The target is a SnoaL-like domain-containing protein.

Target sequence: MNNQLEQNKINAIAFYKTMFDGEPEKAIKLYVGDEYRQHNPMVADGKAGIIEYFTRMKKEYPIKEVKFVRAIAQGDLVAMHTHQIWGEPDNKEYVTMDFFRFDENNKIVEHWDSIQEVIKNTKSGRTMY

Starting binder sequence: SDEDEVELTKAKIKTLVDVLKDNPKLVIALTEKAVEKMLAKLGIDPNDPDVVAFKAIVKEQEERRKRRRQ

Computed backbone of the complex, before any changes:
Amino acid sequence: MNNQLEQNKINAIAFYKTMFDGEPEKAIKLYVGDEYRQHNPMVADGKAGIIEYFTRMKKEYPIKEVKFVRAIAQGDLVAMHTHQIWGEPDNKEYVTMDFFRFDENNKIVEHWDSIQEVIKNTKSGRTMY
Amino acid sequence: SDEDEVELTKAKIKTLVDVLKDNPKLVIALTEKAVEKMLAKLGIDPNDPDVVAFKAIVKEQEERRKRRRQ
């Protein structure tokens, strides 16, 4: 039983959920370490950047939901697969694939993702999640 | 501090209860014993509704893991 890997996985999930619930400052305080290196091209670097992004997202998509399809942890990384429903105004859905890097205190310090809009009618006949 | 760790743990439990109810296939490899030890160490009320719900979910997941090994 590797408690460090499970702690990192749990903390990534809780971070993501807290962000989506519209509490980005709380999410940073609870789950983020001394820095937050950002690789998403639509998000400014650092703690202030991700707070700005989710604050704006809360205004534009006030009723949104994240579902956690799967997550795995190895080393200092957590990989996460989410299905997101953004609701009004455009009712778009997204799938994300994320990596989070953790420090030695189980706090997030770096993030990468890829985001793809959900298409319901797929060539395989399977969902994107 | 010990107060900060208690606050973090309570917030995490509340969040995980919500997530695990909404994502029943999500795998969290915790045991009821490990959770009980953590709660006792921090002096967290075992009768808190979020704590009760969390322990029940962890127990059910632990039982599922044991059944799959058979």
């Amino acid at each position: 039983m590797n408690n460090q890997l499970e702690q990192n996985k749990i903390n990534a999930i809780a971070f993501y959920k807290t962000m989506f619930d519209g509490e980005p400052e709380k999410a940073i305080k609870l789950y983020v370490g001394d820095e937050y290196r950002q690789h998403n091209p639509m998000v400014a670097d650092g703690k202030a950047g991700i707070i700005e992004y989710f604050t704006r997202m809360k205004k534009e998509y006030p009723i949104k939901e994240v579902k956690f399809v799967r997550a795995i942890a190895q080393g200092d990384l957590v990989a996460m697969h989410t299905h997101q429903i953004w609701g009004e105004p455009d009712n778009k859905e997204y799938v994300t694939m994320d990596f989070f890097r953790f420090d030695e205190n189980n706090k997030i310090v770096e993030h990468w993702d890829s985001i793809q809009e959900v298409i319901k009618n797929t060539k395989s006949g399977r969902t994107m999640y | 501090s010990d107060e900060d760790e208690v606050e973090l743990t309570k917030a995490k439990i509340k969040t995980l209860v919500d997530v695990l109810k909404d994502n029943p296939k999500l795998v969290i490899a915790l045991t009821e014993k490990a959770v009980e030890k953590m709660l006792a160490k921090l002096g967290i009320d075992p009768n808190d509704p979020d704590v009760v719900a969390f322990k029940a979910i962890v127990k059910e997941q632990e039982e599922r893991r044991k059944r799959r090994r058979q």

All structures and changes in binding described here are computational predictions, and none has been checked by experiment.

The first step makes V19M and L30V in the starting binder, and predicted affinity falls sharply. Binder Val19, in the first helix, rests against target Ile13, Lys17 and Phe68, while Leu30, in the following loop, meets target Ile10. The mutant cannot be placed reliably on the target, so its contacts cannot tell us which mutation is responsible. The starting design remains the parent sequence, the one on which further mutations are made.

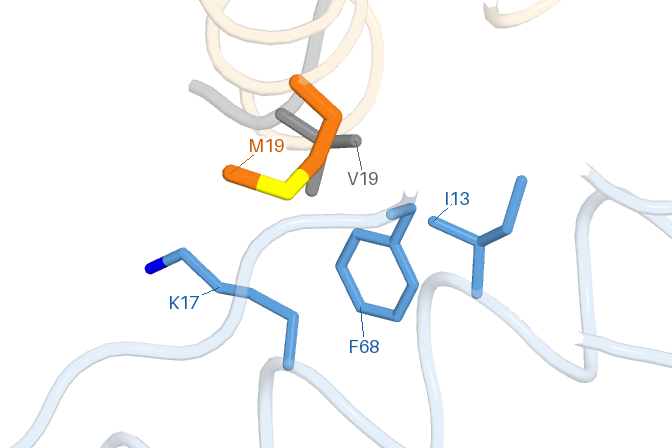
V19M is shown beside target Ile13, Lys17 and Phe68, with the old side chain gray, the new one orange and target residues blue. The close-ups each come from a single predicted structure, whose polar contacts are dashed; the text follows the consensus of the predictions, so the two can differ.

With L30I and M38K, predicted binding is much stronger, and both mutations enter the parent sequence. Binder Ile30 lies against target Ile10 as leucine did, and position 38, in the second helix, has no lasting target contact before or after. Elsewhere, binder Glu7 gains a salt bridge to target Lys29. Isoleucine branches closer to the backbone and may seat the loop differently, but the local contacts do not explain the gain.

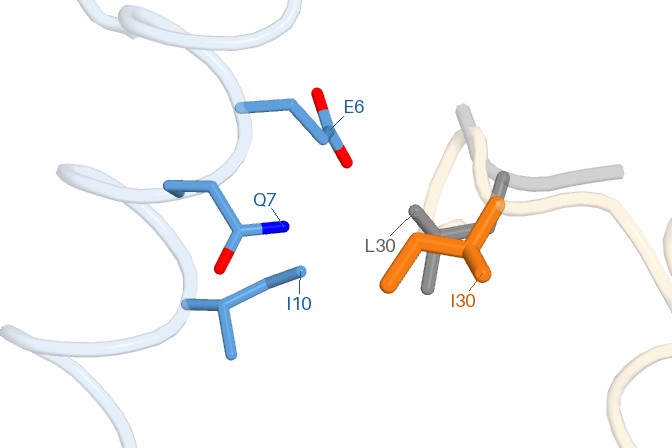
L30I is shown with target Glu6, Gln7 and Ile10.

The loop mutations N23M and L26M rank far lower and are dropped. Binder Asn23 touches target Phe68 and hydrogen-bonds to its backbone, whereas Met23 only leans on target Lys67. Binder Met26 keeps leucine's contacts with target Ile13 and Phe68 and adds Arg70. Binder Asp22 also ends up near the similarly charged target Glu65. The missing bond, this repulsion and the flexibility of methionine could all contribute.

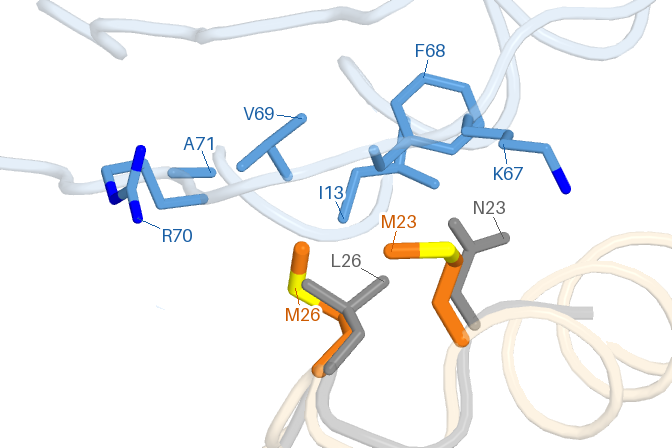
L26M and N23M appear with target Ile13 and the stretch from Lys67 to Ala71.

Pairing V19I with N23Y makes predicted binding much weaker, so the parent sequence stands. Both mutations enlarge binder side chains that touch target Phe68. Crowding is plausible, although there is no trustworthy bound model in which to check it.

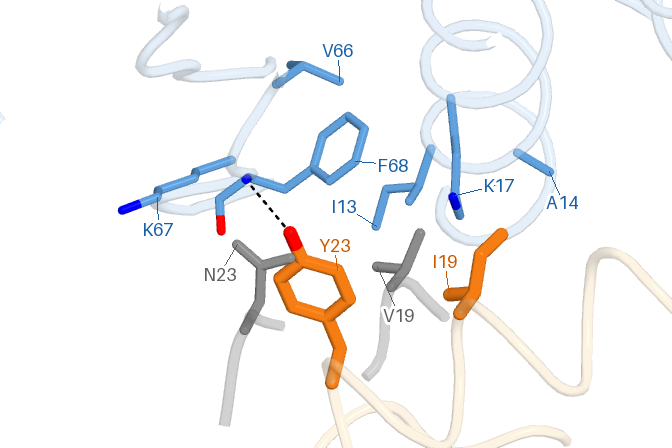
V19I and N23Y are drawn with target residues including Ile13, Lys17, Lys67 and Phe68.

Next come L8P and A11L in the first helix, which lower predicted affinity and are not kept. Binder Leu8 covers target Leu30 and Tyr31, but Pro8 reaches only the former. Binder Leu11 meets target Leu30 more fully than alanine did, yet the salt bridge to target Lys29 disappears. Proline lacks the backbone hydrogen used in helical bonding, so it may also disturb the helix.

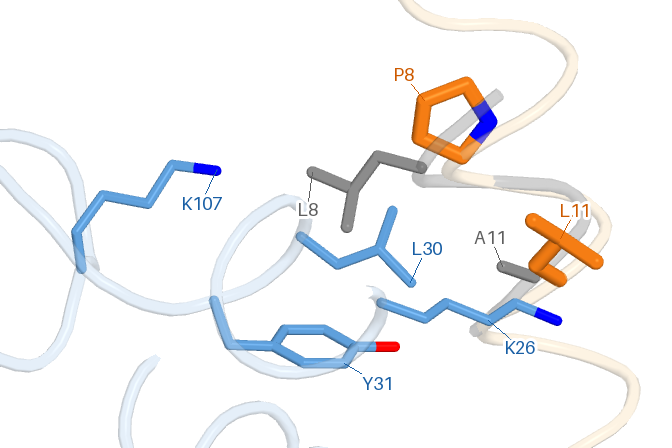
L8P and A11L are shown near target Lys26, Leu30, Tyr31 and Lys107.

A11M with I30L ranks far below the parent sequence and is set aside. Binder Met11 presses on target Lys26 and Leu30, which alanine only grazed, and the restored loop leucine still contacts target Ile10. Binder Leu26 gains contact with target Arg70, but binder Glu7 loses its salt bridge. This fits a preference for isoleucine at position 30, though bulk at position 11 could equally be the cause.

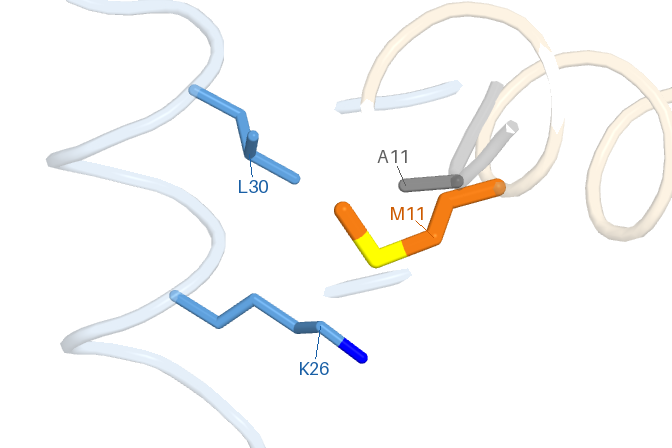
A11M is shown beside target Lys26 and Leu30.

When K12Q and A29G are made together, predicted affinity falls steeply, and neither is retained. Binder Lys12 hydrogen-bonds to target Gln7 and Asn11 and lies along Ile10. Binder Ala29 holds target Glu6 through packing and a backbone hydrogen bond. The mutant has no dependable bound arrangement, perhaps because glycine loosens the loop or glutamine cannot reproduce lysine's contacts.

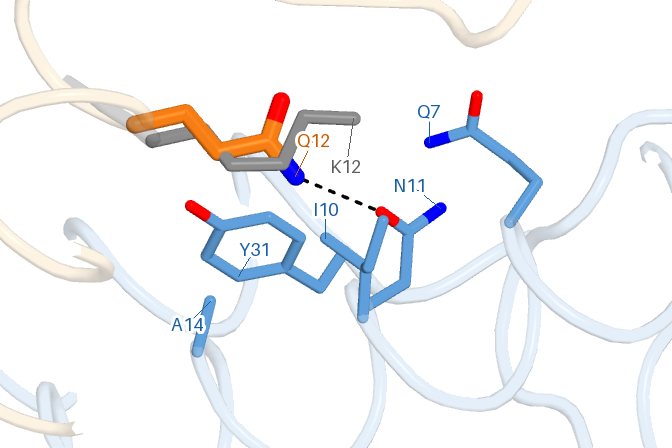
K12Q appears among target Gln7, Ile10, Asn11, Ala14 and Tyr31.

K12T and D18E raise predicted affinity, and both join the parent sequence. The shorter binder Thr12 trades lysine's contacts for a hydrogen bond to target Tyr31, while binder Lys38 now bonds to target Gln7. Binder Glu18, a carbon longer than aspartate, forms a salt bridge with target Lys17, although it remains near the negative target Asp21. Either mutation, or both, could supply the benefit.

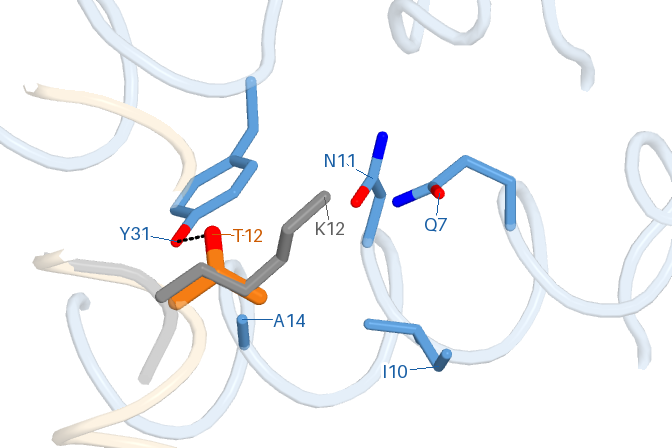
K12T appears among target Gln7, Ile10, Asn11, Ala14 and Tyr31.

The step combining L26F and I30V gives weaker predicted binding and is discarded. Binder Phe26 extends leucine's footprint to target Val69 and Ala71, but the smaller Val30 only brushes target Glu6 and Ile10, where isoleucine sat firmly. Binder Glu18 loses its salt bridge, and binder Val27 loses its backbone hydrogen bond to target Lys9. Wider contact at one position does not guarantee a higher rank.

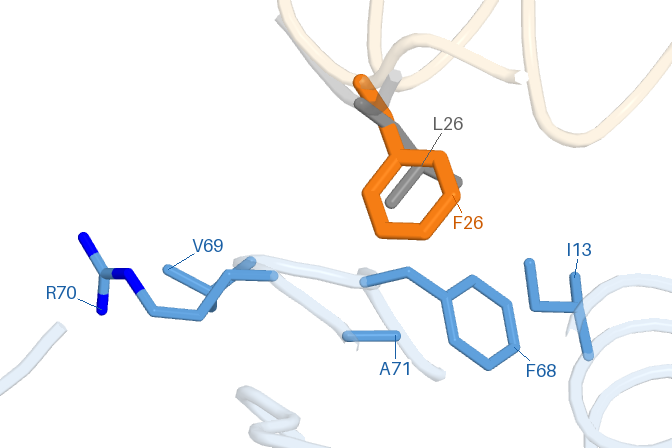
L26F is drawn with target Ile13, Phe68, Val69, Arg70 and Ala71.

E18F with A34T leaves predicted affinity essentially unchanged, and the parent sequence is kept. Binder Phe18 replaces the salt bridge to target Lys17 with packing against the same residue, and binder Thr34, in the second helix, just skims target Asn3. A new salt bridge between binder Asp22 and target Lys67 may help compensate.

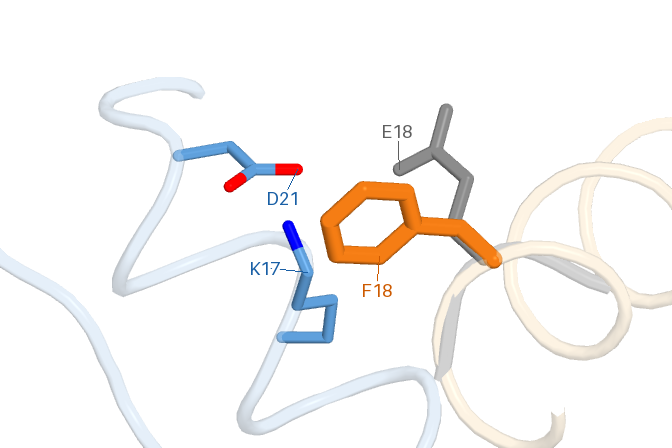
E18F is shown with target Lys17 and Asp21.

After A11D and N23Q, the design ranks far lower and is not carried forward. Binder Asp11 forms a salt bridge with target Lys26 and touches target Leu30, while binder Gln23 keeps contact with target Lys67 but lets go of Phe68. The binder shifts, losing the Glu7 salt bridge and the packing of its Leu8 against target Leu30 and Tyr31. The new charge pair apparently cannot repay these losses.

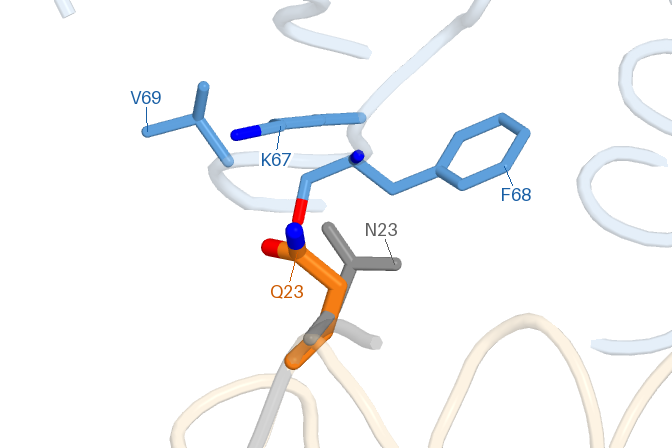
N23Q is shown beside target Lys67, Phe68 and Val69.

V19M on its own makes predicted binding much weaker, so valine stays. Binder Met19 touches the same target residues, Ile13, Lys17 and Phe68, and binder Glu7 even adds contact with target Leu30. The contacts do not explain the drop, but here it belongs to a single mutation. The site probably suits compact valine better than a longer side chain, which could also account for the earlier steps involving this position.

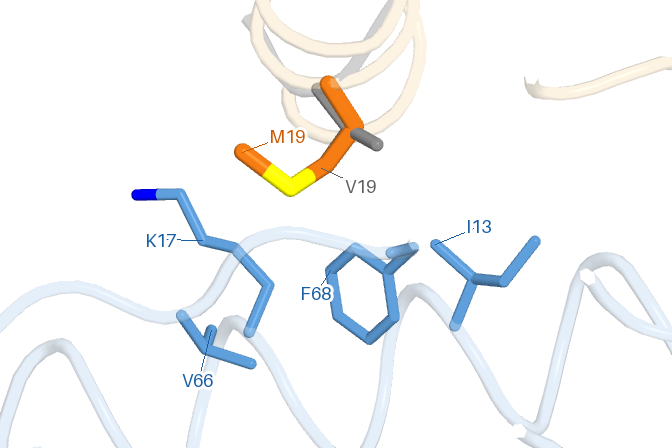
V19M is drawn with target Ile13, Lys17, Val66 and Phe68.

E18R and N23E rank about level with the parent sequence, which stays in place. Binder Arg18 swaps the charge relationships, pairing with target Asp21 while sitting near the positive target Lys17. Binder Glu23 touches target Lys67 but loses the packing and hydrogen bond to Phe68. That bond is therefore not indispensable, though Arg18 might be masking its loss.

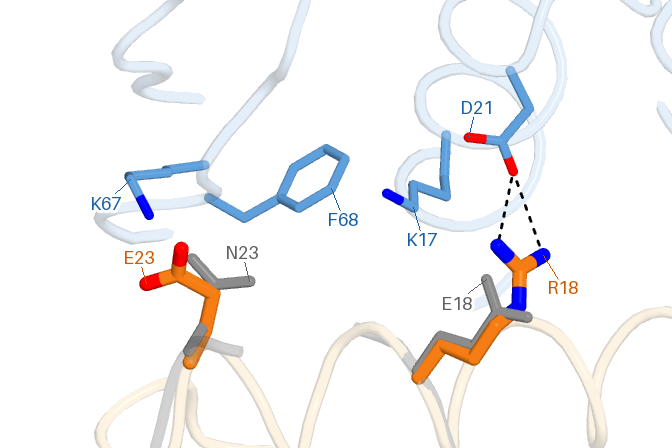
E18R and N23E appear with target Lys17, Asp21, Lys67 and Phe68.

With V27E alone, predicted affinity rises, and the mutation enters the parent sequence. This binder loop residue hydrogen-bonds to target Lys9 through its backbone both before and after, so no new contact explains the gain. Glutamate may suit an exposed position better than valine, or offer longer-range electrostatic attraction.

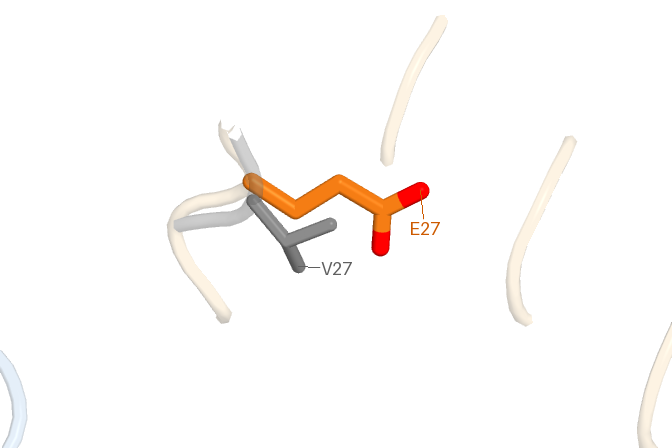
V27E is shown with no target residue close enough to draw.

V19F together with E27D lowers predicted affinity greatly, and both are rejected. No reliable complex emerges to show what becomes of the packing at binder position 19 or the backbone bond at 27. An aromatic ring plausibly overfills the site that valine occupies, though the shorter aspartate may contribute.

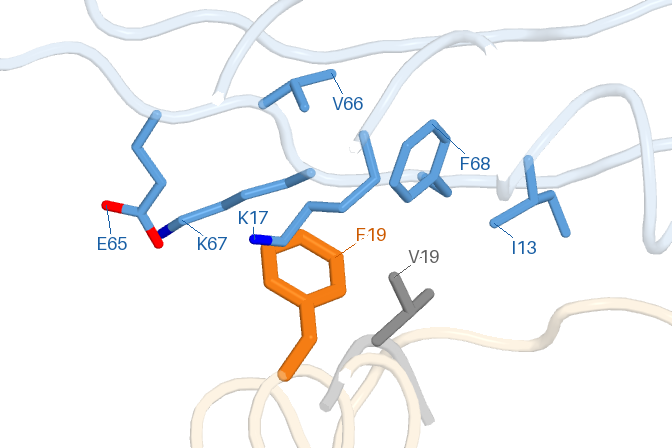
V19F is shown with target Ile13, Lys17 and the stretch from Glu65 to Phe68.

L26E and R65Q rank far lower, leaving the parent sequence unchanged. Binder Glu26 retains contact with target Phe68 but gives up Ile13 and Arg70. Binder Asn23 shifts its packing from target Phe68 to Lys67, and binder Ala29 loses its backbone bond to target Glu6. Position 65, in the binder's third helix, has no persistent target contact in either form, so a charge on the hydrophobic patch is the likelier cause.

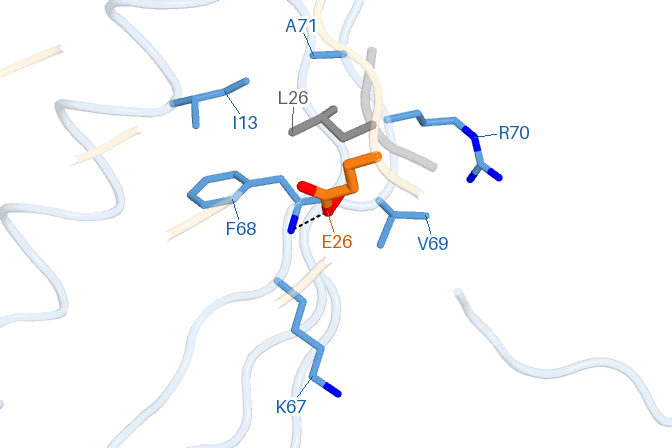
L26E is drawn with target Ile13 and the stretch from Lys67 to Ala71.

The best design overall carries K12T, D18E, V27E, L30I and M38K. It ranks far above the start, and its interface is predicted with confidence.

Final binder sequence: SDEDEVELTKATIKTLVEVLKDNPKLEIAITEKAVEKKLAKLGIDPNDPDVVAFKAIVKEQEERRKRRRQ

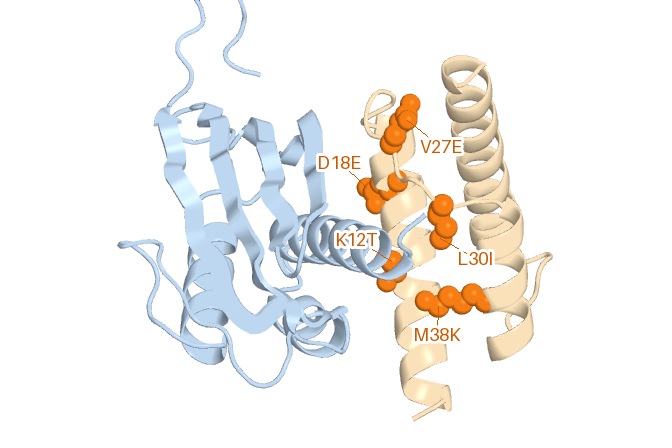
The whole final complex shows the target in pale blue and the binder in pale orange, with side chains that differ from the start as orange spheres.

For this target, the predictions favor a binder with compact Val19 and hydrophobic Leu26 against target Ile13 and Phe68. Around them, binder Leu8 covers target Leu30 and Tyr31, binder Thr15 meets target Ala14 and Lys17, and binder Leu16 and Ile28 rest on target Ile10. Polar links run from binder Glu7, Thr12, Asn23 and Lys38 to target Lys29, Tyr31, the Phe68 backbone and Gln7, respectively, while the binder backbone at 27 and 29 holds target Lys9 and Glu6. Glutamate is favored over valine at 27, isoleucine is tentatively preferred at 30, and position 18 appears to accept either charge or an aromatic ring.

The clearest thing to avoid is a larger side chain at binder position 19. Paired mutations also argue, less conclusively, against an acid at 26, proline at 8, larger residues at 11 and glycine at 29.